# Side-chain swaps in a minibinder against the thioesterase YigI

The target was the medium/long-chain acyl-CoA thioesterase YigI from Pseudomonadota.

Target sequence: MSYEIPDAPPAGFKLVDFARGRPEPTFNTHVGNMYVRRGEKGTRDEFVLAIRVQQNMCNPAGGLHGGMMMTVADLVGTMGGGYLAGLRKFLPTVSMTCDFVAPARVGDWVEGRAELVRQTRTLLFTNIYLTVGEEKILRASSIAKIPSGDSFSFAKG

Starting binder sequence: GIDVEALLDEGVIDRLFSDPNLKRLAKKALKALKVAHKNRDGDPKAAVKKAMEALEELMDAFDAKPVWSIDILNYMDDMRDYLESLQ

Co-folded model of the target and the binder:
Amino acid sequence: MSYEIPDAPPAGFKLVDFARGRPEPTFNTHVGNMYVRRGEKGTRDEFVLAIRVQQNMCNPAGGLHGGMMMTVADLVGTMGGGYLAGLRKFLPTVSMTCDFVAPARVGDWVEGRAELVRQTRTLLFTNIYLTVGEEKILRASSIAKIPSGDSFSFAKG
Amino acid sequence: GIDVEALLDEGVIDRLFSDPNLKRLAKKALKALKVAHKNRDGDPKAAVKKAMEALEELMDAFDAKPVWSIDILNYMDDMRDYLESLQ
């Protein structure tokens, strides 16, 4: 028997290139494909990060693993929050609190959206929601560090 | 500010771009940007115009791909911002 789930994303979503032309695997390249859709500035759909739930993302009870939900939420907060804030820097997470409010299952399309709460000189505060359709499965809040200086995150390694 | 030394480093392109066509277009844009940079204390306008055209070609080609990269978007935005600063 096999658990084959279509990997093609809905229209408008693009596969995130976490490899960045490098052969070395990272956590981001290992956990499964993630997708981004960009929308109209100022709308709730300005930045959407998404996954198609695969079998390897699930706990033994068959639900999307809480750790995988946290992984998606973390990236929504840093990538999404950073994108919405116009920040061109790597944003390490300082703190994140998650509420797991409903399950998701293999084959579900999970979408994650960030809401900027506040940007200071050194910190970015975001709210995060993961949904399947219109059903919220996770809410979270995060604080990320805005690094000082002029260095850019691209290509360092 | 923009780290111009990093922006001018051709090695960045090899690390950011895996697609051969995007890599070619990025190197074309960087070559044009280097000319604009060389002329920055004189009259860079013609060089800036050429670099902007090359950058737009790269941006269009990237937007047509089914792959998204924040690092590539940031790189292209930094090129544009630097070129605008020379006008």
């Amino acid at each position: 028997m096999s658990y084959e789930i279509p990997d093609a994303p809905p229209a408008g979503f693009k596969l995130v290139d976490f490899a960045r032309g490098r052969p070395e695997p990272t956590f981001n390249t290992h956990v499964g494909n993630m997708y981004v859709r960009r929308g109209e500035k100022g709308t709730r759909d300005e930045f959407v990060l998404a996954i198609r739930v695969q079998q390897n993302m699930c706990n033994p009870a068959g639900g999307l693993h809480g750790g995988m939900m946290m992984t998606v939420a973390d990236l929504v907060g840093t990538m999404g929050g950073g994108y919405l804030a116009g920040l061109r820097k790597f944003l390490p997470t300082v703190s994140m609190t998650c509420d797991f409010v409903a399950p998701a299952r293999v084959g579900d399309w999970v979408e994650g959206r960030a809401e900027l709460v506040r940007q200071t000189r050194t910190l970015l505060f975001t709210n995060i929601y993961l949904t399947v359709g219109e059903e919220k499965i996770l809410r979270a809040s995060s604080i990320a560090k805005i690094p000082s200086g002029d260095s850019f995150s691209f290509a360092k390694g | 500010g923009i780290d111009v030394e990093a922006l001018l480093d051709e090695g960045v392109i090899d690390r950011l771009f895996s697609d051969p066509n995007l890599k070619r277009l990025a190197k074309k844009a960087l070559k044009a940007l280097k000319v604009a940079h060389k002329n920055r204390d004189g009259d860079p306008k013609a060089a800036v115009k050429k670099a902007m055209e090359a950058l737009e070609e790269l941006m269009d080609a990237f937007d047509a791909k089914p792959v998204w990269s924040i690092d590539i978007l940031n790189y292209m935005d930094d090129m544009r911002d630097y070129l605008e600063s020379l006008q």

All structures and changes in binding described here were predicted by computer rather than measured at the bench.

## 1. Proline 66 to glutamine and aspartate 81 to asparagine

This pair of binder swaps was predicted to be deleterious. In the starting design, the backbone of loop residue Pro66 hydrogen-bonded to that of target Leu15, while Asp81 in helix 5 formed a salt bridge with target Arg88. The candidate could not be placed reliably on the target. Removing the charge may have contributed, but the two effects could not be separated, and the starting design remained the parent sequence.

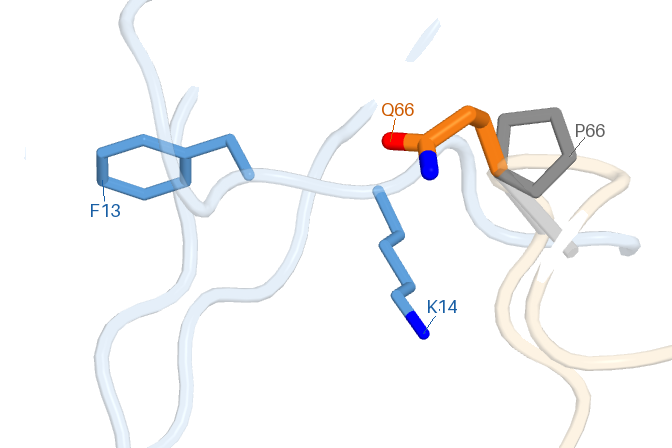
Binder proline 66 (gray) to glutamine (orange), with target Phe13 and Lys14 (blue). Each close-up shows one of several predicted models, with close polar atoms joined by dashes; the discussion ignores those that don't recur across predictions.

## 2. Proline 66 to leucine and asparagine 74 to aspartate

The prediction for these two swaps was deleterious. Binder Asn74, in helix 5, had rested against target Arg88, where an acid might have seemed a natural partner. No dependable binding arrangement emerged, however, so there were no new contacts to explain the result. Neither swap was kept.

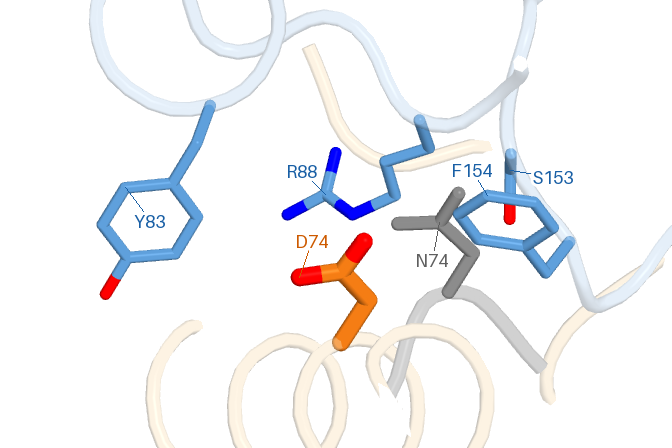
Binder asparagine 74 to aspartate, with target Tyr83, Arg88, Ser153 and Phe154.

## 3. Tryptophan 68 to phenylalanine

A smaller aromatic ring at this loop position was predicted to be strongly beneficial. The tryptophan had lain against target Val16, Val36, Arg38, Phe47 and Met79, with its backbone hydrogen-bonded to target Leu15 and Asp17. Phenylalanine preserved those bonds and the contacts with Val36, Arg38 and Phe47.

Nearby, binder Ile70 now reached target Met79 and Tyr83, and binder Leu73 also met Tyr83. The smaller ring probably suited this largely hydrophobic patch while letting helix 5 settle against the target. This candidate became the parent sequence.

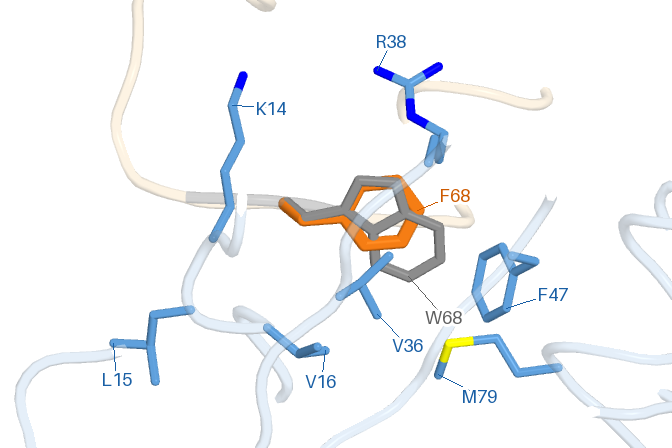
Binder tryptophan 68 to phenylalanine, with target Val16, Val36, Arg38, Phe47 and Met79.

## 4. Serine 18 to asparagine

This loop swap was predicted to be neutral. The serine had only grazed target Gly21, whereas the longer asparagine lay against both Arg20 and Gly21. Extra contact with this target loop apparently added little, and serine stayed.

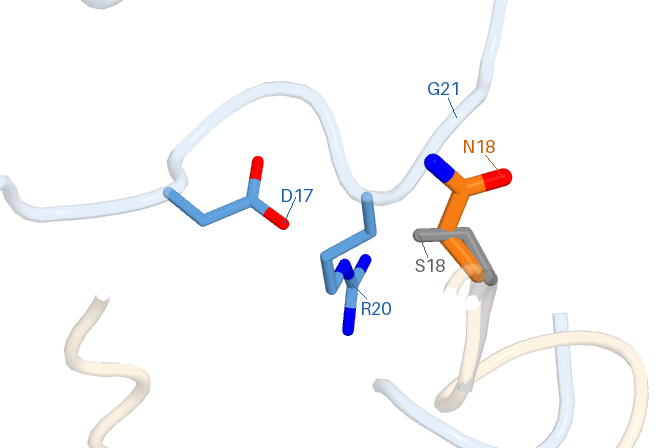
Binder serine 18 to asparagine, with target Asp17, Arg20 and Gly21.

## 5. Phenylalanine 68 to tyrosine

Adding a hydroxyl to the ring was predicted to be strongly deleterious. Tyrosine retained the backbone bonds and picked up target Lys14 and Val16, but lost target Phe47. The salt bridge from binder Asp63 to target Arg38 also disappeared, as did binder Val67's contact with target Asp17 and binder Arg15's hydrogen bond to target Ala155. A hydroxyl is costly to bury without a partner, and it may have steered the ring away from Phe47. The parent sequence stood.

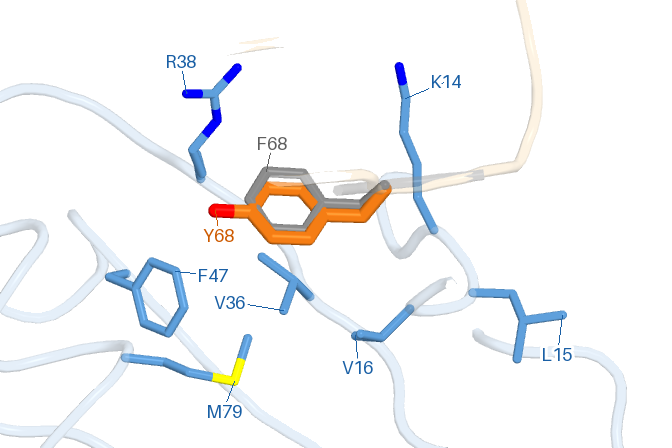
Binder phenylalanine 68 to tyrosine, with target Lys14, Val16, Val36, Arg38 and Phe47.

## 6. Serine 18 to aspartate and phenylalanine 62 to histidine

Together, these swaps were predicted to be strongly deleterious and were dropped. Both original residues had been peripheral, with binder Ser18 brushing target Gly21 and binder Phe62, in helix 4, brushing target Lys14 and Arg38. The candidate gave no trustworthy complex, which such marginal contacts did not explain. Phe62 might have supported the binder's own fold, but neither swap was tested alone.

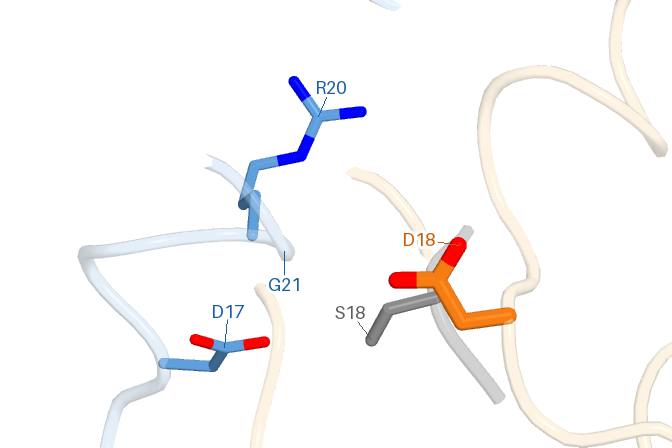
Binder serine 18 to aspartate, with target Asp17, Arg20 and Gly21.

## 7. Aspartate 3 to asparagine and aspartate 77 to methionine

Replacing these two acids was predicted to be beneficial. Asp3, in the binder's N-terminal loop, had sat near another negative charge, target Asp150. The uncharged asparagine settled against that residue and target Phe152. In helix 5, methionine kept the contact and backbone hydrogen bond that Asp77 had made with target Arg88.

Binder Leu7 and Asp78 gained contact with target Phe154, and binder Asp71 with target Ser153, although binder Ile70 left target Tyr83. Relief of charge repulsion was a plausible cause, but the gain could be assigned only to the pair. Both swaps entered the parent sequence.

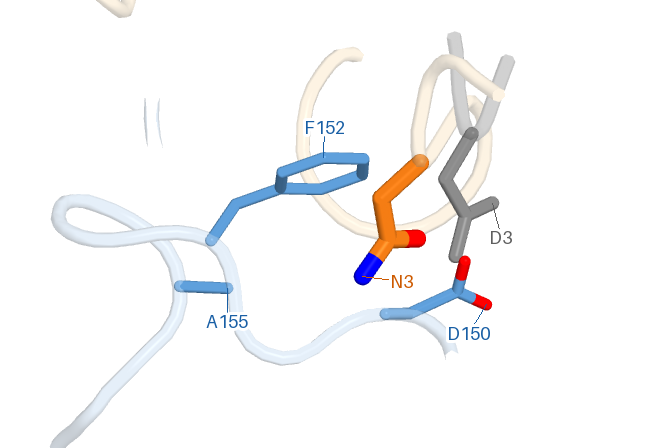
Binder aspartate 3 to asparagine, with target Asp150, Phe152 and Ala155.

## 8. Proline 66 to leucine and aspartate 81 to proline

This combination was predicted to be strongly deleterious. In the parent sequence, these positions supplied a backbone bond to target Leu15 and a salt bridge to target Arg88, but the candidate's position on the target was unresolved. Proline lacks both the charge and a backbone amide hydrogen, so it could have cost the bridge and distorted helix 5. The leucine may also have contributed, and both swaps were discarded.

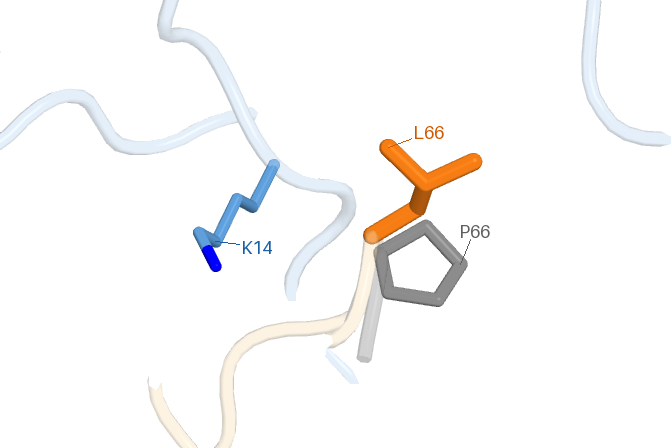
Binder proline 66 to leucine, with target Lys14.

## 9. Phenylalanine 68 to leucine and aspartate 78 to asparagine

The predicted effect of these swaps was deleterious. Leucine held the backbone bonds and touched target Lys14 and Val36, but no longer reached Arg38 or Phe47. In helix 5, Asn78 still lay against target Arg88 without the salt bridge, and traded target Phe154 for Phe152. Binder Asn3, Leu7 and Asp71 also lost interactions with the target's C-terminal segment. Either an underfilled patch or the missing charge could have been responsible, and the parent sequence was retained.

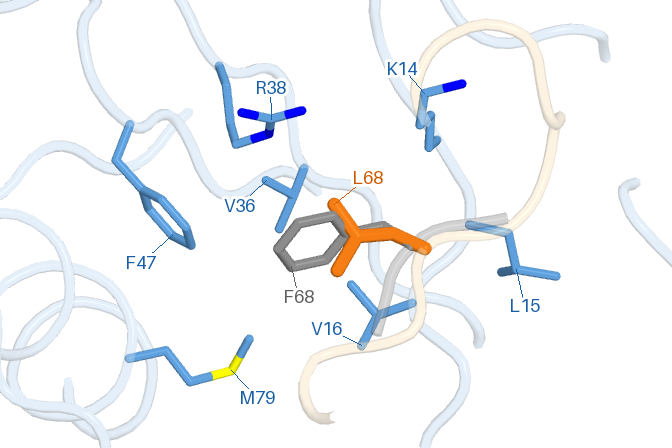
Binder phenylalanine 68 to leucine, with target Lys14, Val36, Arg38 and Phe47.

## 10. Phenylalanine 68 to tyrosine, revisited

With Asn3 and Met77 now in the binder, tyrosine was again predicted to be strongly deleterious. The ring touched target Lys14, Val16 and Val36 but lost Arg38 and Phe47. Helix 5 also gave up contacts with target Met79 and Ser153 and a backbone hydrogen bond to target Arg88. Both tyrosine candidates and the leucine candidate had lost Phe47, suggesting that this contact mattered, though tryptophan had shown that reaching it was not the whole story. Phenylalanine stayed.

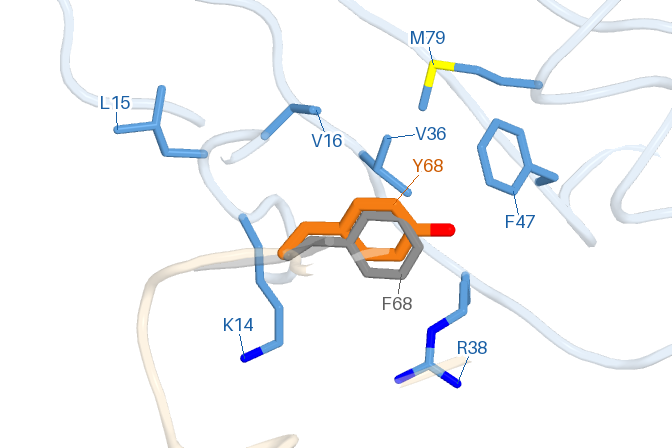
Binder phenylalanine 68 to tyrosine, with target Val16, Val36, Arg38, Phe47 and Met79.

## 11. Proline 66 to aspartate

An acid at this loop position was predicted to be neutral and was not adopted. The bond to target Leu15 survived, as a main-chain interaction often can when the side chain changes. Binder Ile70 regained target Tyr83, while binder Leu7 lost target Phe154. The proline ring itself therefore appeared dispensable.

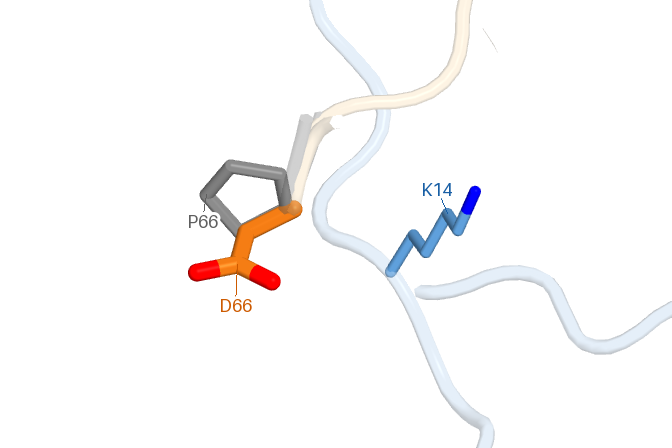
Binder proline 66 to aspartate, with target Lys14.

## 12. Aspartate 63 to glutamate

Lengthening this helix 4 acid was predicted to be beneficial. The aspartate had made a backbone hydrogen bond to target Lys14 and a salt bridge with target Arg38. Glutamate kept both and added a salt bridge with Lys14. Its extra methylene probably brought the carboxylate within reach of both positive charges. The swap was carried into the parent sequence.

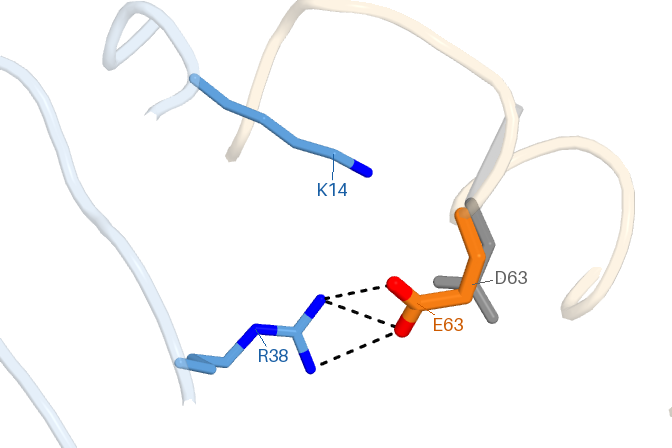
Binder aspartate 63 to glutamate, with target Lys14 and Arg38.

## 13. Asparagine 74 to tryptophan

The prediction for this bulky helix 5 swap was neutral. Asparagine had touched target Arg88 and hydrogen-bonded to target Ser153, whereas tryptophan spread across target Arg88, Lys89 and Phe152 without that bond. Binder Gly1 and Arg15 gained hydrogen bonds to the target, but binder Asn3, Leu16 and Asp71 each lost an interaction. Gains and losses seemed to cancel, and asparagine remained.

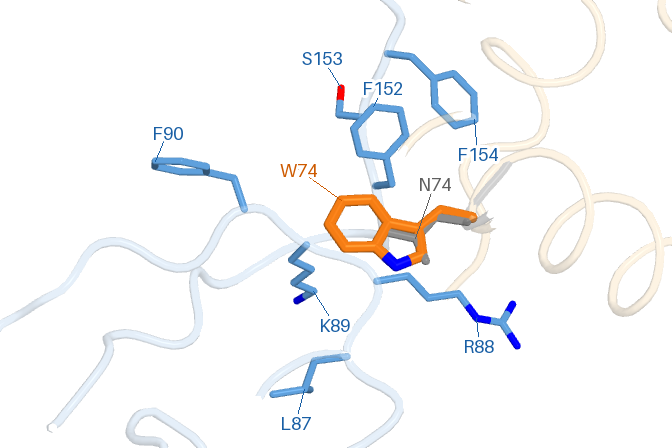
Binder asparagine 74 to tryptophan, with target Arg88, Lys89, Phe152 and Ser153.

## 14. Valine 12 to threonine and proline 66 to aspartate

These swaps were jointly predicted to be neutral. In helix 2, threonine only skimmed target Phe154, as the similarly shaped valine had, and binder Asp66 again preserved the backbone bond to target Leu15. Binder Arg15 shifted from target Gly157 to Lys156. The interface was little altered, and neither swap was kept.

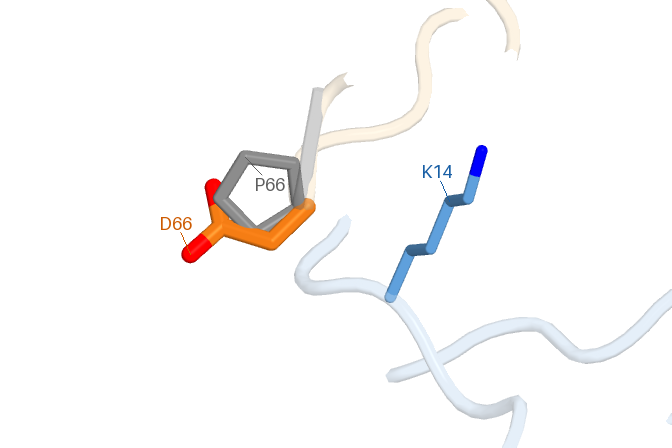
Binder proline 66 to aspartate, shown with target Lys14.

## 15. Leucine 73 to phenylalanine

An aromatic ring at this helix 5 position was predicted to be neutral. Both side chains leaned on target Tyr83, and the ring found no additional partner, suggesting that leucine already supplied the useful hydrophobic contact. The parent sequence was unchanged.

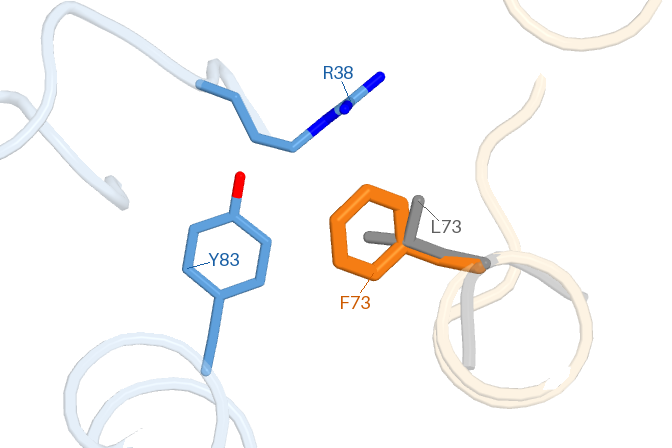
Binder leucine 73 to phenylalanine, with target Arg38 and Tyr83.

## The final design and what the predictions favored

The best design was candidate 12, predicted to bind far better than the start. It carried aspartate 3 to asparagine, aspartate 63 to glutamate, tryptophan 68 to phenylalanine and aspartate 77 to methionine.

Final binder sequence: GINVEALLDEGVIDRLFSDPNLKRLAKKALKALKVAHKNRDGDPKAAVKKAMEALEELMDAFEAKPVFSIDILNYMMDMRDYLESLQ

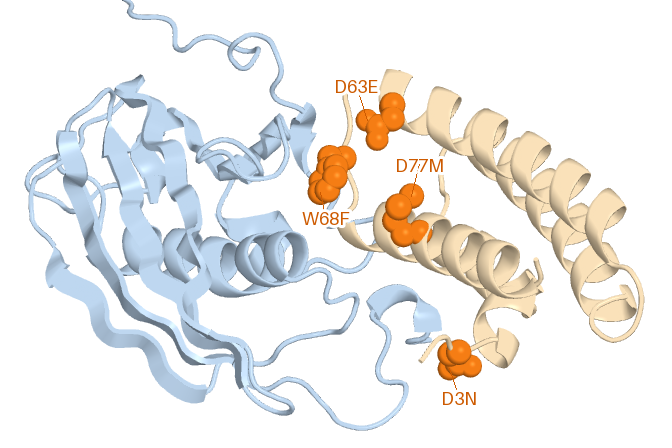
The final complex, with the target in pale blue, the binder in pale orange and the side chains that differ from the start as orange spheres.

The predictions favored a binder loop whose backbone, at positions 66 and 68, paired with target Leu15 and Asp17. Position 66 accepted proline or aspartate, while position 68 did best with phenylalanine against target Val36, Arg38 and Phe47. Around this loop, binder acids met target bases: Glu63 spanned Lys14 and Arg38, Asp71 paired with Arg20, and Asp78 and Asp81 engaged Arg88. Hydrophobic binder residues completed the interface, with Ile70 and Leu73 on target Tyr83, and Leu7, Leu16 and Tyr75 around target Phe154. Uncharged residues at binder positions 3 and 77 were favored as a pair.

The clearest things to avoid were tyrosine and tryptophan at binder position 68. Leucine at 66 or 68, aspartate at 18 or 74, histidine at 62 and loss of the acid at 78 or 81 were also disfavored, though only within double swaps. Simply adding bulk at 18, 73 or 74 brought no predicted gain.